Our target is subunit O of the NAD(P)H-quinone oxidoreductase from Prochlorococcus marinus: MTDSIPKKPFKKGSLVFVDRENYIKSIEALASDDDLPNYVFEGPGEILSVKDEYAQVRWRRPVPDVWLKLDQLKEYTQ

We start from this antibody Fv: VH: QVQLVQSGAEVKKPGASVKVSCKAFGYTSTRYAIHWVRQAPGQGLEWVGWIKFKSGGTNYAQKFQGRVTMTRDTSISTAYMELSRLRSDDTAVYYCARLPFFLRGFAIWGQGTMVTVSS VL: DIQMTQSPSSVSASVGDRVTIACRASESVNILLNWYQQRPGKAPQLLIYAAGDLASGVPSRFSGSGSGTDFTLTINSLQPEDFATYYCQQAYRFHITFGGGTKLEIK

Modelled complex:
């Protein structure tokens, strides 16, 4: 019997942050600028919408919304 | 304001090499990637590869493996693309461009460098 | 590599017309599909990223849609300055690829 329980899918309104370990290994980090601001790793970001494997995330700062791959996100619990 | 400025046009003979430069202005960090994209006259866009400016790490399109070398000089914020063993079908405008984090597309392009290879 | 196929290769239209340009990927690129406008003698300019998001300063008459393999760029009220060639581009794989382009001619 597996004790693995899937987390609830992220949806609009979910609070998230970027998992640094998963991001630095991703195609996104390798093909683009890799100088992400610390606030994406600290969170929270709020999911505005979800399309396929990506979520559009808004940060509590005057910065543009960004699309992030869902498998790079973790639930923000603070 | 971020800007990419490329070196001037080049005329080369088959078998020669060319080295195109791309100088970055208005950046406060060296942690970015520079992509190279070429366009032959009357043709579409063709990706050549990228270089990570800080690390010097590179990735090249299969078509250019073994003939292209990308380098950079961090002290003058300049990336280079060198293409060797030139042939007439390498005649193209060569662009440098930046792909910002989060894959927001190539929003910043250099002005292009025309490389003409003729016998 | 992912092949990007654009159609039509060229189109002629009048000012005020609605024009639709299609882009098809040989395998899923999710939403990582960008559109560029290139005027003669100039570098490409980003119009749309992430399939449907307008780049800064792009007029609202431009829109994009799609995900997976089938994408569309639409210009809803064609203006004289929209004479250009349009390219789609995927960023889902390391080896970036572009569509062959669609040349838009204004009558």
């Amino acid at each position: 019997m597996t004790d693995s329980i899937p987390k609830k899918p992220f949806k609009k309104g979910s609070l998230v942050f970027v998992d640094r370990e998963n991001y630095i290994k991703s195609i996104e980090a390798l093909a683009s600028d890799d100088d992400l601001p610390n606030y994406v790793f600290e969170g929270p970001g709020e999911i505005l919408s979800v399309k396929d494997e990506y979520a559009q995330v808004r940060w509590r700062r005057p910065v543009p919304d960004v699309w992030l791959k869902l498998d790079q996100l973790k639930e923000y619990t603070q | 304001q971020v800007q990419l400025v490329q070196s001037g046009a080049e005329v080369k003979k088959p078998g020669a090499s060319v080295k195109v430069s791309c100088k970055a202005f208005g950046y406060t960090s060296t942690r970015y990637a520079i992509h190279w994209v070429r366009q032959a006259p009357g043709q579409g866009l063709e990706w050549v590869g990228w270089i990570k400016f800080k690390s010097g790490g590179t990735n090249y399109a299969q078509k250019f493996q073994g003939r292209v070398t990308m380098t950079r000089d961090t002290s003058i914020s300049t990336a280079y693309m060198e293409l060797s063993r030139l042939r007439s079908d390498d005649t193209a405008v060569y662009y440098c461009a930046r792909l910002p984090f989060f894959l927001r597309g190539f929003a910043i392009w250099g002005q292009g460098t025309m490389v003409t290879v003729s016998s | 590599d992912i092949q990007m196929t654009q159609s039509p290769s060229s189109v002629s239209a009048s000012v005020g017309d609605r024009v639709t340009i299609a882009c098809r990927a040989s395998e899923s690129v999710n939403i990582l599909l960008n559109w560029y406008q290139q005027r003669p003698g100039k570098a490409p300019q980003l119009l749309i990223y992430a399939a449907g998001d307008l780049a800064s300063g792009v007029p609202s008459r431009f829109s994009g849609s799609g995900s997976g393999t089938d994408f569309t760029l639409t210009i809803n009220s064609l203006q004289p300055e929209d004479f250009a060639t349009y390219y789609c581009q995927q960023a889902y794989r390391f080896h970036i690829t572009f569509g062959g382009g669609t040349k838009l001619e204004i009558k």

At the site, the heavy chain (HC) meets a helix and the acidic Asp33 to Asp35 loop, reaching hydrophobic Leu36 and Val66. The light chain (LC) sits over Tyr54 and Trp67. Antibody residues carry HC or LC and are numbered sequentially along each chain; unprefixed residues are the target's. Every structure and outcome here is computed, with no binding measured.

Our first design, LC D53Y/Y92M/R93F, is annotated as affinity-reducing in the prediction. In the starting baseline, LC Asp53 hydrogen-bonds to Trp67 from CDR-L2, while the two CDR-L3 positions hardly engage. No reliable pose emerges, so the cause stays open.

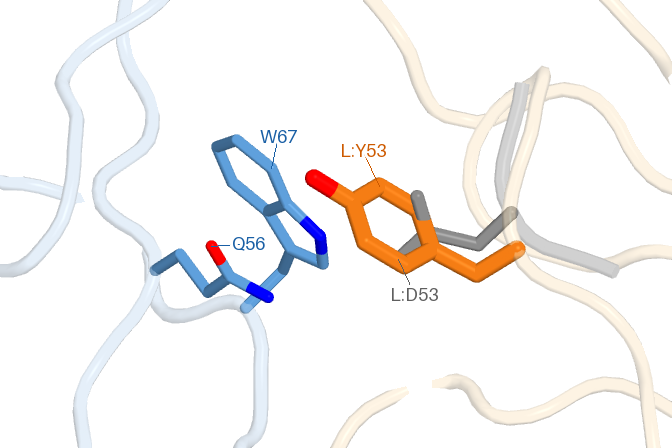
LC D53Y beside Gln56 and Trp67, with the old side chain gray, the new one orange and target residues blue. These views use one predicted model apiece and draw its polar contacts as dashes; the text follows the consensus of the predictions, so the two can differ.

It would seem that HC K52F/F101K leaves predicted affinity far lower. HC Lys52, in CDR-H2, pairs with Asp34 and hydrogen-bonds to the target's backbone; HC Phe101, in CDR-H3, rests against Leu36 and Pro37. The new pose is uncertain, but exchanging charge and ring plausibly mismatches both sites.

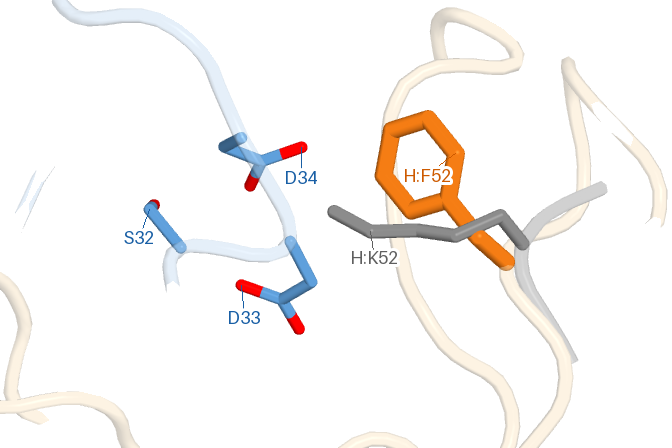
HC K52F near Ser32, Asp33 and Asp34, with the old binder overlaid on the new pose.

Here is the call for HC F102I/R104G with LC Y92L: predicted binding is down. HC Ile102 keeps Leu36 and Leu68 but loses Val66, perhaps for lack of reach. The other two edits replace residues that only graze the target, though they may share the blame.

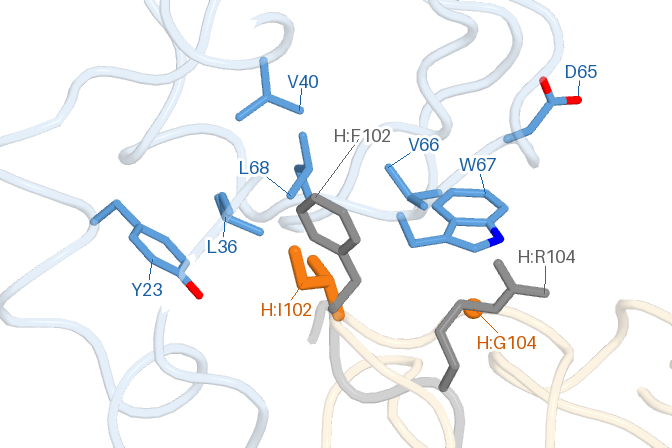
HC F102I/R104G among Leu36, Val66 and Leu68.

Combining HC H35T with LC A50V probably reduces modelled affinity. LC position 50 touches Trp67 either way. In CDR-H1, HC His35 hydrogen-bonds to the Ala31 backbone, which the shorter threonine apparently cannot reach.

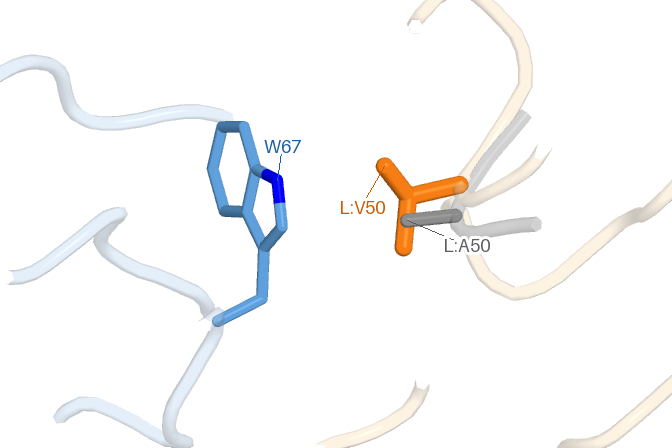
LC A50V beside Trp67.

For HC F102W with LC N30S, the computed annotation is affinity-enhancing. The larger ring keeps Val66 and trades Leu36 and Leu68 for Pro64. In CDR-L1, LC Ser30 retains the hydrogen bond to Asp52 but drops the one to Glu53. Elsewhere, HC Arg104 gains a salt bridge to Glu28. We cannot separate the edits, and both enter the baseline.

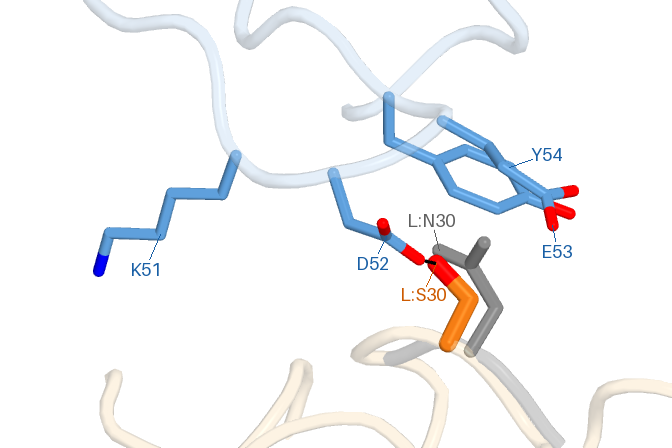
LC N30S beside Asp52, Glu53 and Tyr54.

HC K54S with LC I31P/Y92F appears to leave predicted affinity lower. Serine gives up the salt bridge from HC Lys54 to Asp35, and proline loses contact with Lys51. Lacking a hydroxyl, LC Phe92 cannot keep tyrosine's hydrogen bond to Glu53. Any of these could matter.

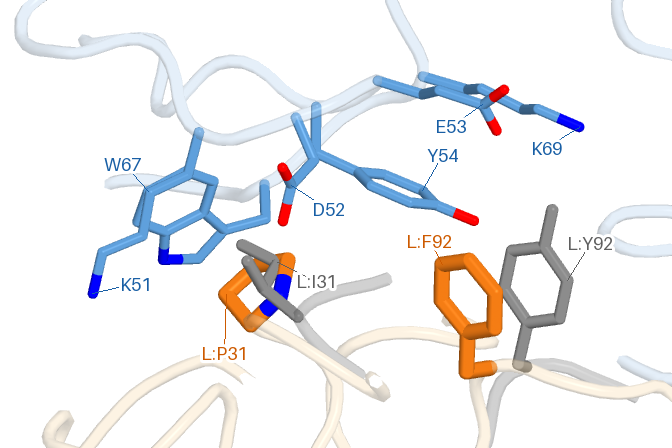
LC I31P/Y92F near Lys51, Glu53, Tyr54 and Trp67.

The call for HC R31G with LC I31P/D53S is that modelled binding is sharply down. Glycine removes a CDR-H1 salt bridge to Asp35, leaving a backbone hydrogen bond to Asp34. Proline again loses Lys51, and LC Ser53 drops the bond to Trp67, so both chains surrender contacts.

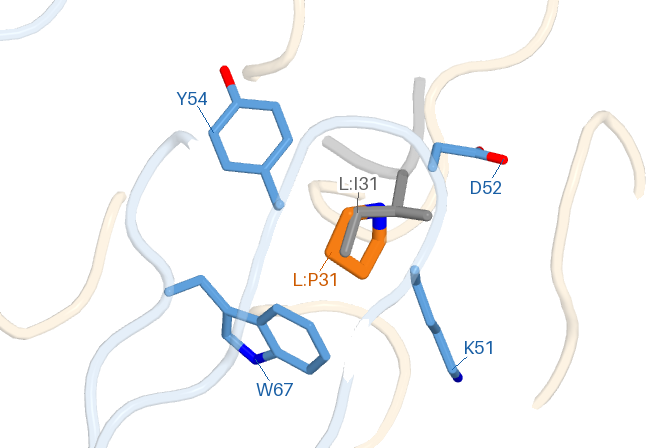
LC I31P among Lys51, Tyr54 and Trp67.

Without the proline, HC R31G with LC D53S reduces predicted affinity, though less severely. The Asp35 salt bridge and Trp67 hydrogen bond disappear again. Comparing the two designs suggests that proline carries its own cost, perhaps by constraining CDR-L1.

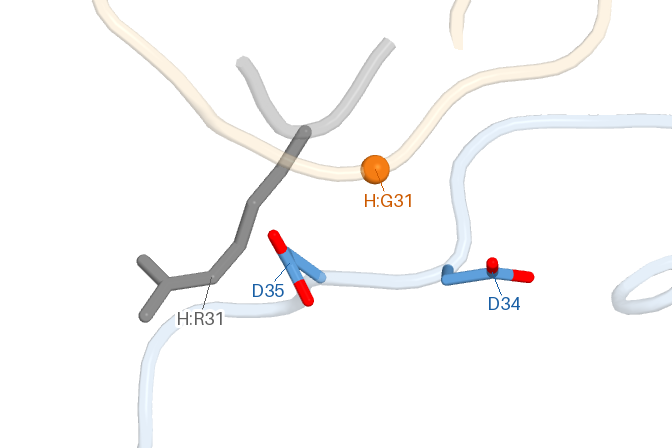
HC R31G beside Asp34 and Asp35.

The prediction marks HC A33M/S55T/R104L as affinity-reducing. HC Met33 presses against Ala31 and HC Thr55 hydrogen-bonds to Asp33, where their predecessors made only glancing contact. HC Leu104 exchanges the Glu28 salt bridge for contact with Val66. The pose shifts, so these additions may come at the expense of the overall fit.

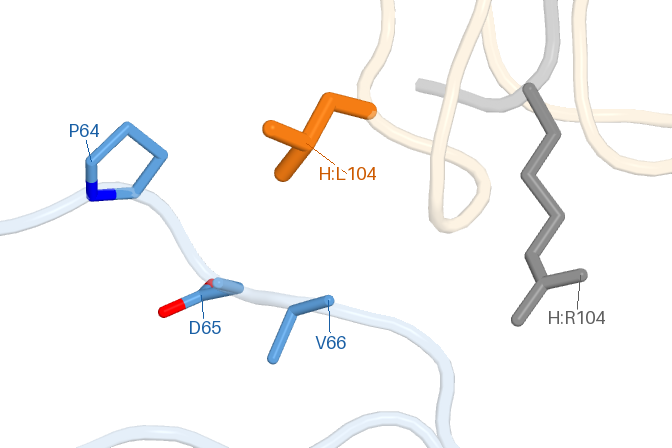
HC R104L near Pro64, Asp65 and Val66, with the old binder overlaid on the new pose.

It would seem that HC W102M with LC D53N leaves computed affinity far lower. Methionine abandons Pro64 and Val66 for Glu28 and Ser32, while LC Asn53 still bonds to Trp67 and adds Gln56. As with isoleucine earlier, we might infer that the hydrophobic patch prefers an aromatic ring.

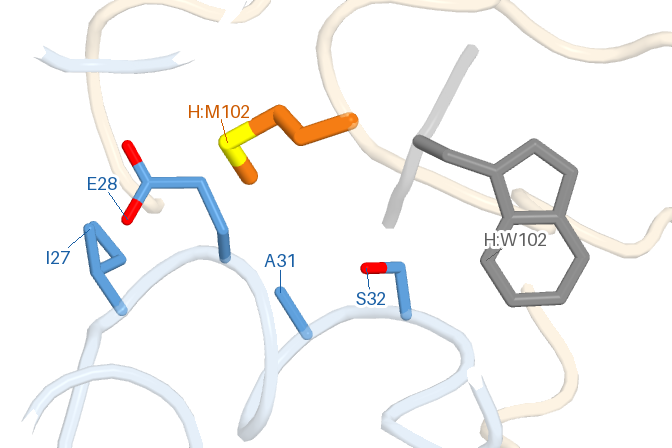
HC W102M near Glu28 and Ser32, with the old binder overlaid on the new pose.

Here is the call for HC R31G with LC S30T: expected binding is down. Glycine makes backbone hydrogen bonds to Asp34 and Asp35 but offers them no positive charge. LC Thr30 lies against Asp52 without serine's hydrogen bond. Either loss could contribute.

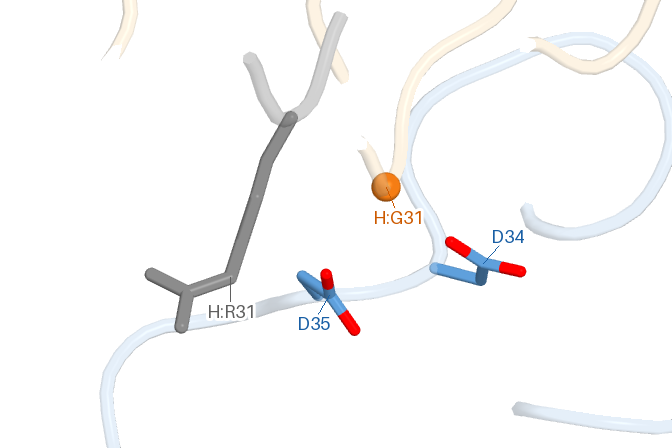
HC R31G with Asp34 and Asp35.

Pairing HC K54S with LC I31V enhances predicted affinity. The smaller valine keeps Lys51 and Trp67 while releasing Tyr54, and serine again forfeits the Asp35 salt bridge. Those losses don't explain an improvement, but HC Arg31, HC Tyr32 and HC Ala33 gain contacts along the acidic loop, which may now sit better. This becomes the baseline.

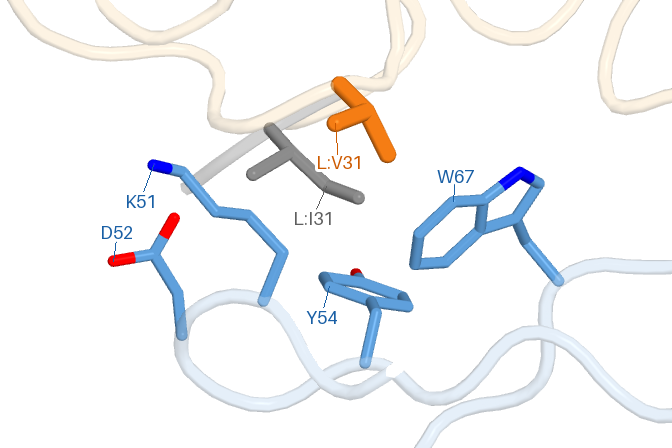
LC I31V among Lys51, Tyr54 and Trp67.

For HC Y32N with LC S30F, the modelled annotation is affinity-reducing. HC Asn32 still touches Asp33, as tyrosine does. LC Phe30 spreads across Asp52, Glu53 and Tyr54 but cannot make serine's hydrogen bond, and neighboring LC Val31 loses Lys51. As with threonine, the missing bond to Asp52 may matter.

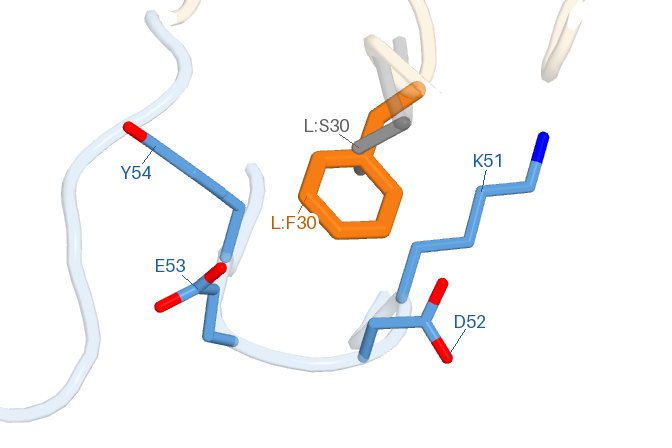
LC S30F beside Asp52, Glu53 and Tyr54.

HC W102F with LC L32F/D53N appears to leave predicted affinity higher. Restored HC Phe102 adds Leu36, Pro37 and Val40 to tryptophan's contact with Val66. LC Phe32 spans Tyr54 and Trp67, where leucine reaches only Tyr54, and LC Asn53 lets go of already faint contacts. Broader aromatic packing is a plausible reason, though no edit is isolated. We keep all three.

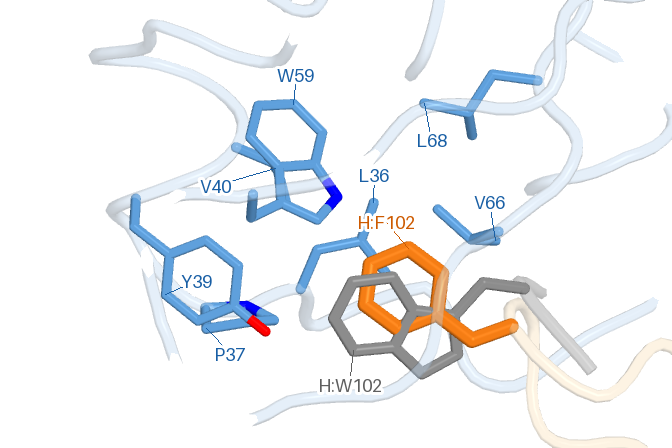
HC W102F among Leu36, Pro37, Val40 and Val66.

That design is our best overall, carrying HC K54S and LC N30S/I31V/L32F/D53N, and it is predicted to bind far better than the start: VH: QVQLVQSGAEVKKPGASVKVSCKAFGYTSTRYAIHWVRQAPGQGLEWVGWIKFSSGGTNYAQKFQGRVTMTRDTSISTAYMELSRLRSDDTAVYYCARLPFFLRGFAIWGQGTMVTVSS VL: DIQMTQSPSSVSASVGDRVTIACRASESVSVFLNWYQQRPGKAPQLLIYAAGNLASGVPSRFSGSGSGTDFTLTINSLQPEDFATYYCQQAYRFHITFGGGTKLEIK

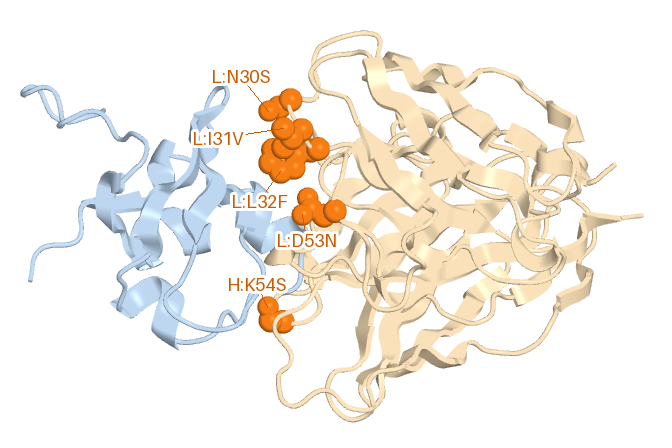
The final complex, with the target pale blue, the binder pale orange and side chains that differ from the start as orange spheres.

So what does this target want? Around its acidic loop, the predictions favor positive charge: HC Arg31 and HC Lys52 at Asp34, and the untested HC Arg98 at Asp33, with HC His35 holding the backbone nearby. They favor aromatic rings at HC 101 and 102 against the patch around Leu36, while HC Trp50 and LC Phe94, also untested, cover the helix. On the light chain, they favor a small hydrogen-bond donor at 30, valine at 31, an aromatic ring at 32 and tyrosine at 92.

They lean against glycine at HC 31, nonaromatic residues at HC 102, replacing HC Arg104, proline at LC 31, and threonine or phenylalanine at LC 30. Because the edits come in groups, each of these preferences remains an inference.